A nanobody against canine interleukin-1 alpha

The target is interleukin-1 alpha from the dog: SVAYNFHNNEKYNYIRIIKSQFILNDNLNQSIVRQTGGNYLMTAALQNLDDAVKFDMGAYTSEDSKLPVTLRISKTRLFVSAQNEDEPVLLKEMPETPKTIRDETNLLFFWERHGSKHYFKSVAQPKLFIATQERKLVHMARGQPSITDFRLLETQP

The starting nanobody, numbered sequentially along its chain: QWQLVESGGGLVQAGGSLRLSCTASGFTIGDYDTGWYRQTAGNEREWVAFIYDDGGTAYADSVKGRFTISRDNAKNTVYLQMNSLKPEDTAVYYCATFKFYDGGRDKYWGQGTPVTVSS

In silico complex, binder last:
């Protein structure tokens, strides 16, 4: 049998929160919001950005120059968790920010920036990105027709 | 050019103490987050401790209560005070400084300083 506990797998160690209380808008200017009473995220065209989900980004170590991060809903214990292609991301409650991640890499995304556009590539399945699409929950996708680029908006002036 | 140089390693008996130093040149170490890591032959580097740019600290469970990380900005140096040393603390110790930017980071390592704890 295969033992996932062996240290020959990459281990990601928590460093710190590197951004707090930011909003993600897709390239149709829709903001990420939480499905009422649920563990899923969706998009909405908001008149008041105070209604958008705010995220905290926790940085982790890696062996290369990539930056693995968690995305936690600010002031909660709910973390965005990657799923399989075309499946909605899940909000997963953790008792605290994980100090070390080895097996549960679904909580980790490589944060990538190109110009003003931001992308969140799954560490667990690196062909997949956090994505949006009209009339769908926020989900994992390779790209088109889903939107994988976001603007990152600070919530302080 | 940015450099980190570790020093202070050596041979020590179990129960003893050592203080490691990580001195930066070419940049101001207090502007960045700095960590200590350790590595035994054939294994991945293990995180030991961080000191953040604001002075906050964090420790791995295996060293909490025995090791203390600190910084002297006037000497551009981060320290790791290692008390109550055990044979399992034997490793090469490395410091690393991280510079974060949107969508990435730069990482700078020292050359390492060996520590041997004999029983």
């Amino acid at each position: 049998s295969v033992a996932y506990n062996f240290h020959n797998n990459e281990k990601y160690n928590y460093i710190r929160i590197i951004k707090s209380q930011f909003i993600l808008n897709d390239n149709l200017n829709q903001s990420i919001v939480r499905q009422t009473g649920g563990n899923y995220l969706m998009t909405a065209a908001l008149q008041n950005l105070d209604d958008a989900v705010k995220f905290d980004m926790g940085a982790y170590t890696s062996e290369d120059s990539k930056l693995p991060v968690t995305l936690r809903i600010s002031k909660t214990r709910l973390f965005v968790s990657a799923q399989n292609e075309d499946e909605p991301v899940l909000l997963k409650e953790m008792p605290e920010t994980p100090k070390t991640i080895r097996d549960e890499t679904n909580l980790l995304f490589f944060w990538e920036r190109h110009g003003s556009k931001h992308y969140f590539k799954s560490v667990a399945q690196p062909k997949l990105f956090i994505a949006t699409q009209e009339r769908k929950l926020v989900h994992m996708a390779r790209g088109q027709p889903s939107i994988t680029d976001f603007r990152l908006l600070e919530t302080q002036p | 050019q940015w450099q980190l140089v570790e020093s202070g390693g050596g041979l020590v008996q179990a129960g003893g103490s050592l203080r490691l130093s990580c001195t930066a040149s070419g940049f101001t170490i207090g502007d960045y987050d700095t960590g200590w890591y350790r590595q035994t032959a054939g294994n991945e580097r293990e995180w030991v401790a961080f000191i953040y740019d604001d002075g906050g600290t964090a420790y791995a469970d295996s060293v909490k209560g025995r090791f203390t990380i600190s910084r002297d900005n006037a000497k551009n140096t981060v320290y790791l005070q290692m008390n109550s040393l055990k044979p399992e603390d034997t490793a090469v110790y490395y410091c690393a400084t991280f510079k974060f930017y949107d969508g990435g980071r730069d990482k700078y390592w020292g050359q390492g300083t060996p520590v041997t704890v004999s029983s």

All structures and outcomes here are computed predictions, and none has been measured.

The first round puts valine in place of Arg105 in the nanobody's CDR3, and the modelled interaction gets much stronger. The starting design has no reliably predicted position on the target, whereas this one docks with Val105 against the target's Leu67. A compact, nonpolar side chain probably suits that leucine better than a long, charged one. This design becomes the current lead.

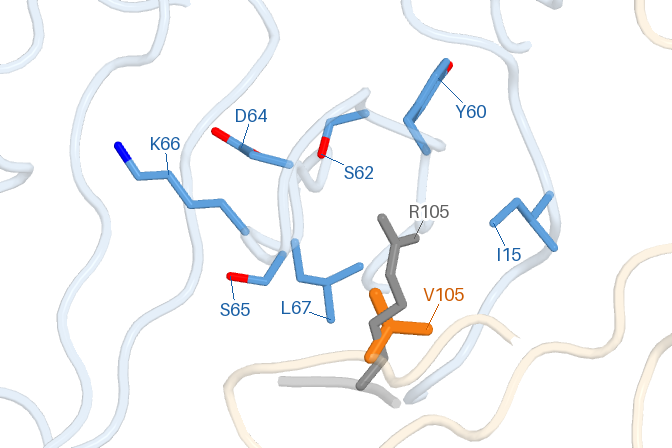
Valine (orange) in place of Arg105 (gray), with target residues in blue, including Ser65, Lys66 and Leu67. In every panel, a dashed line is a polar contact in that particular model; the description keeps to bonds found in a majority of the models.

Glutamate in place of Asp33, in CDR1, is expected to hurt. Either acid forms a salt bridge with the target's Arg16, but the binder's Glu44, Asp53 and Asp61 lose their salt bridges. The longer side chain may disturb the wider fit, outweighing a new hydrogen bond from the binder's Asp102 backbone to the target's Arg113. Asp33 stays.

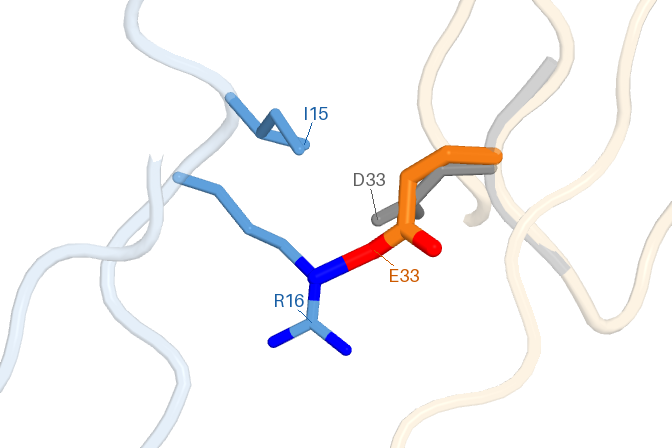
Glutamate in place of Asp33, with the target's Ile15 and Arg16.

With aspartate in place of Val105, the design is expected to be a far weaker binder. Valine's packing against the target's Leu67 gives way to a complex that cannot be placed with confidence. Both charges have now fared poorly here, suggesting a need for nonpolar contact. Valine is kept.

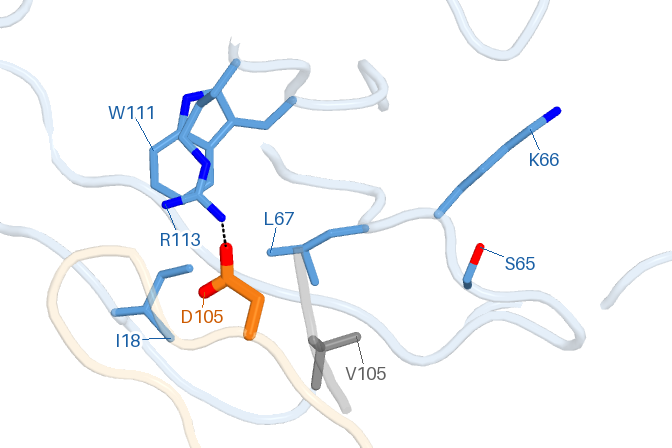
Aspartate in place of Val105, with target residues including Ser65, Leu67 and Trp111.

Asparagine in place of Asp54, in CDR2, scores above the current lead. Neither residue makes a consistent contact with the target, so local contacts do not explain the benefit of removing this charge. Elsewhere, the binder's Trp47 comes to rest against the target's Asn13, which may contribute. Asn54 joins Val105 in the current lead.

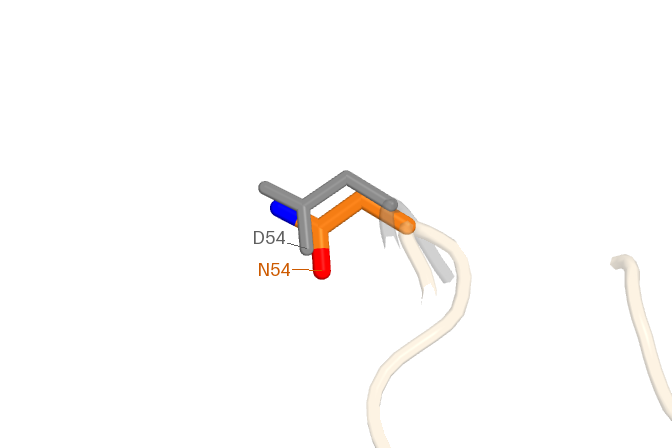
Asparagine in place of Asp54, with no target residue near enough to show.

Next comes lysine in place of Gly103, in CDR3, and the modelled interaction gets much weaker. The glycine only grazes the target's Trp111, Glu112 and Arg113, yet with lysine no dependable binding arrangement emerges. The loop may need glycine's flexibility, or a long, positive side chain may be unwelcome near that arginine. The replacement is dropped.

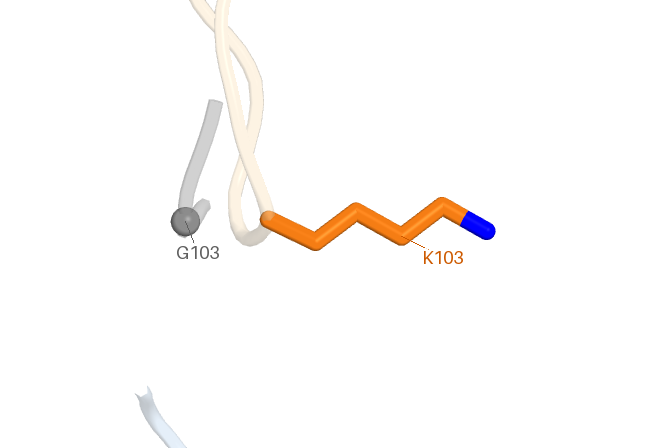
Lysine in place of Gly103, with the previous binder overlaid on the new pose and no target residue within drawing range.

Glutamate in place of Asp53, in CDR2, scores about level with the current lead. The aspartate's salt bridge to the target's Arg16 disappears, as does the packing of the binder's Trp47 against the target's Asn13. That bridge seems dispensable, perhaps because the binder's Asp33 also pairs with the arginine. The lead retains Asp53.

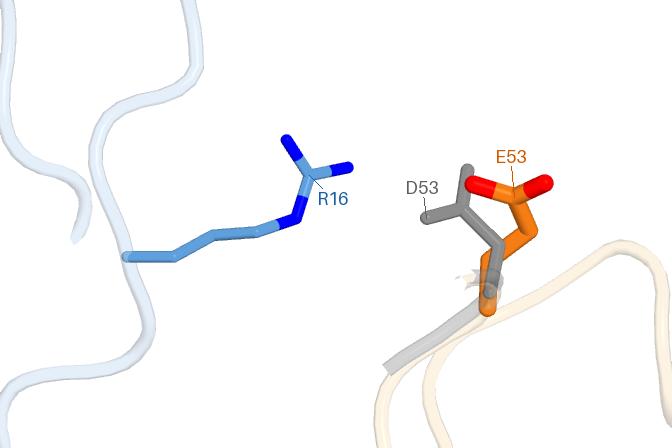
Glutamate in place of Asp53, with the target's Arg16.

Threonine in place of Val105 is expected to weaken binding. Its backbone hydrogen-bonds to that of the target's Ser65, but the packing against the target's Leu67 is gone, and the binder's Asp102 no longer rests on the target's His118. Threonine is shaped like valine, with a hydroxyl for one methyl, so the comparison again points to nonpolar character. Val105 remains.

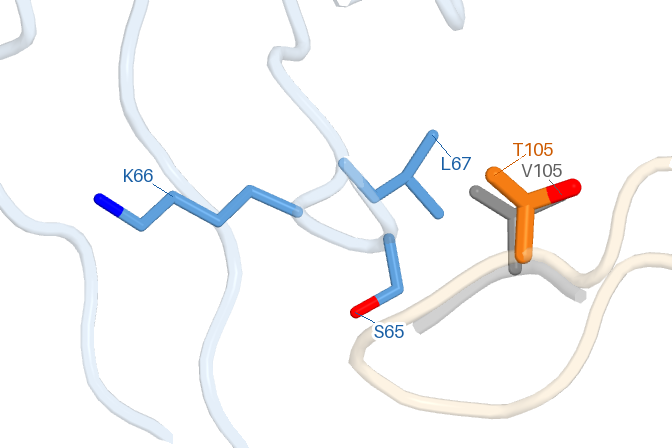
Threonine in place of Val105, with the target's Ser65, Lys66 and Leu67.

Tyrosine in place of Phe50, in CDR2, leaves the modelled interaction essentially unchanged. Both rings lie against the target's Ile15, although the binder's Trp47 and Tyr52 lose their packing with the target's Asn13 and Ile15, respectively. The added hydroxyl appears to offer no advantage, and phenylalanine stays.

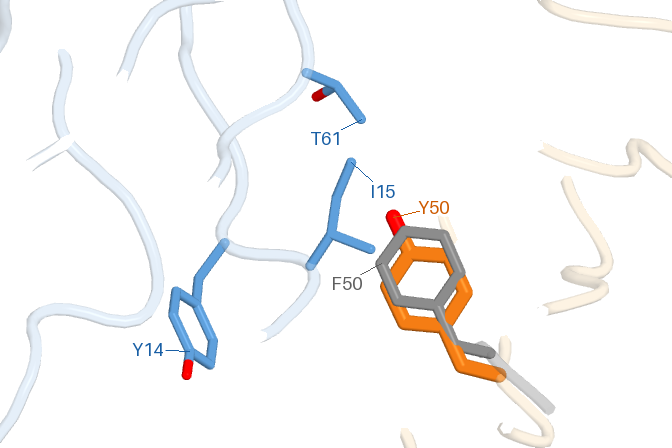
Tyrosine in place of Phe50, with the target's Tyr14, Ile15 and Thr61.

Tryptophan in place of Tyr59, also in CDR2, is expected neither to help nor to hurt. Each merely brushes the target's Lys99, so the larger ring finds little to hold. Elsewhere, a hydrogen bond gained by the binder's Glu44 may offset packing lost by its Tyr52 and Asp102. The current lead stands.

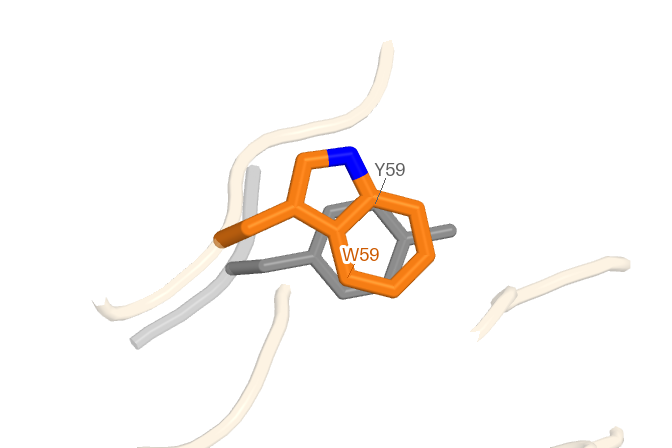
Tryptophan in place of Tyr59, with no target residue close enough to draw.

Proline in place of Tyr101, in CDR3, scores far below the current lead. The tyrosine makes only glancing contact with the target's Leu67 and Trp111, but the proline variant has no convincing docked position. Proline restricts the backbone and lacks an amide hydrogen, so it may distort the loop that presents neighbouring side chains. Tyr101 is retained.

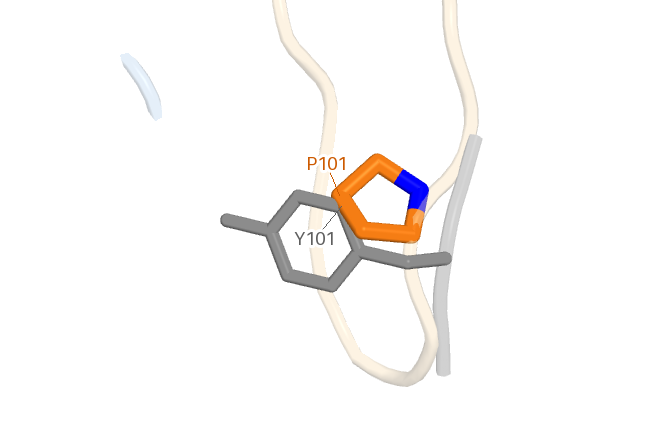
Proline in place of Tyr101, with no target residue within drawing range.

With glutamine in place of Lys107, in CDR3, the modelled interaction gets stronger. Lysine hydrogen-bonds to the target's backbone at Ser62 and Asp64, while glutamine keeps only the Ser62 bond, and the nanobody shifts. Its Tyr37 gains a hydrogen bond to the target's Tyr14 backbone, and its Trp47 and Glu44 settle against the target's Tyr14 and Arg102, respectively. Glu44 also escapes the like charge of the target's Glu63. These changes plausibly outweigh the contacts that the binder's Trp47 and Tyr52 give up with the target's Asn13 and Ile15. Gln107 is carried forward.

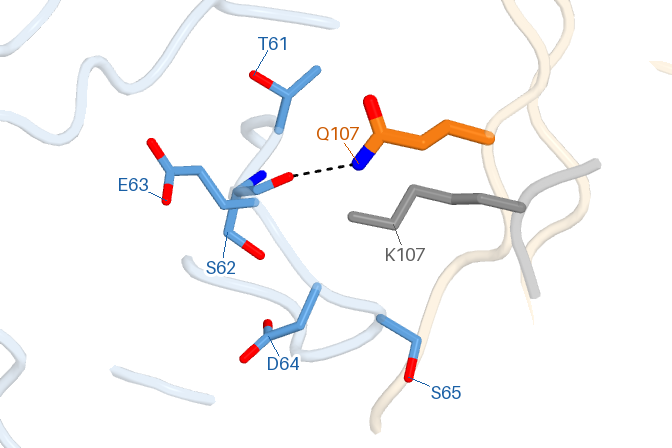
Glutamine in place of Lys107, with the target's Thr61 through Ser65.

Valine in place of Phe50 is expected to make a weaker binder. Where the ring presses against the target's Ile15, valine hardly reaches it. New contacts form elsewhere, but the binder's Tyr37 and Trp47 lose their hold on the target's Tyr14, and its Gln107 loses the bond to the target's Ser62. Since tyrosine is tolerated here, the reach of an aromatic ring probably matters. Phe50 stays.

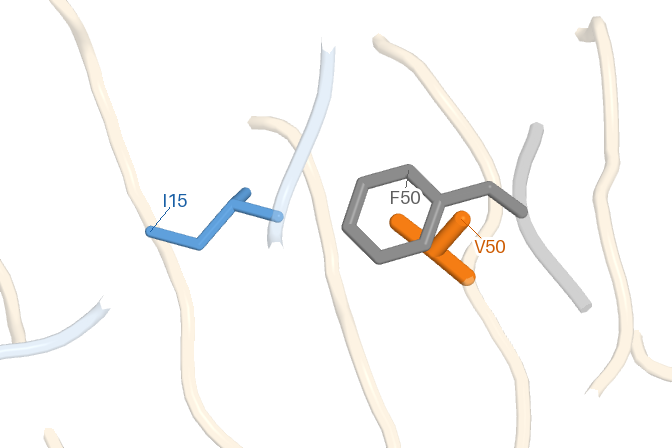
Valine in place of Phe50, with the target's Ile15.

Tyrosine in place of Asp102, in CDR3, scores below the current lead. Aspartate sits against the target's Trp111 and Arg113 and forms a salt bridge with the arginine, while tyrosine keeps only the packing against Arg113. Losing that charge pair is a likely cost, even though the binder's Glu44 gains a salt bridge to the target's Lys11. Aspartate is kept.

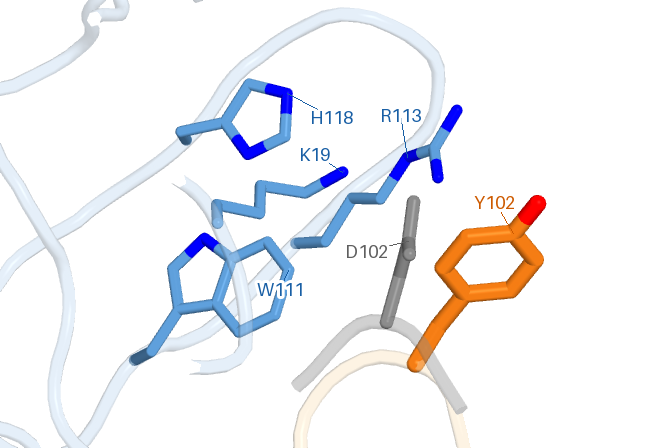
Tyrosine in place of Asp102, with the target's Lys19, Trp111, Arg113 and His118.

Glutamate in place of Gly104, in CDR3, makes little difference to predicted binding. Both residues just skim the target's Ser65 and Leu67, suggesting room for a side chain but no partner for its charge. The replacement is not adopted.

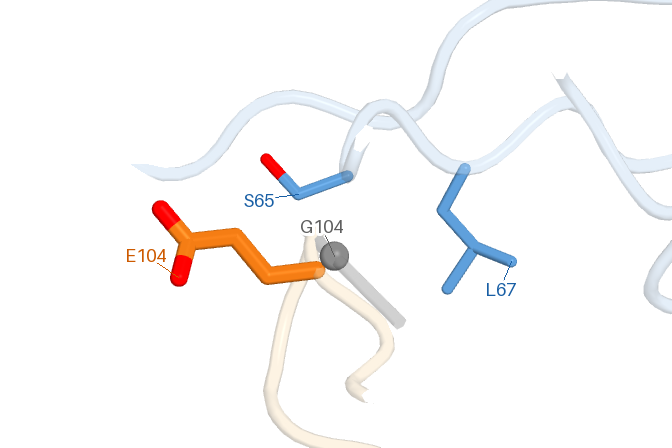
Glutamate in place of Gly104, with the target's Ser65 and Leu67.

The best design overall carries Asn54, Val105 and Gln107. It has a confidently predicted interface and is expected to be a far stronger binder than the starting nanobody.

Its sequence: QWQLVESGGGLVQAGGSLRLSCTASGFTIGDYDTGWYRQTAGNEREWVAFIYDNGGTAYADSVKGRFTISRDNAKNTVYLQMNSLKPEDTAVYYCATFKFYDGGVDQYWGQGTPVTVSS

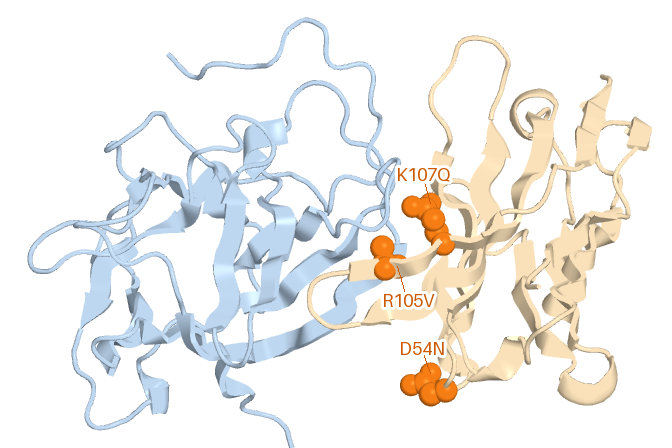
The whole final complex, with the target pale blue, the binder pale orange and the side chains of Asn54, Val105 and Gln107 as orange spheres.

Against this target, the predictions favor a nonpolar core flanked by matched charges. The binder's Phe50, Phe98 and Phe100 gather on the target's Ile15, while its Phe100 and Val105 cover the target's Leu67. Binder position 50 does best with an aromatic ring, and position 105 with a compact, nonpolar side chain. Aspartates at binder positions 33 and 102 pair with the target's Arg16 and Arg113, and neutral amides are preferred to the original charges at binder positions 54 and 107. The framework's Tyr37, Glu44, Arg45 and Trp47 extend the interface, though, like Phe98 and Phe100, they are untested by replacement.

On the binder, the predictions argue against charge or polarity at 105, a small side chain at 50, a longer acid at 33 and trading the acid at 102 for a ring. They also strongly disfavor proline at 101 and lysine at 103, where residues with little direct contact may be maintaining the shape of CDR3.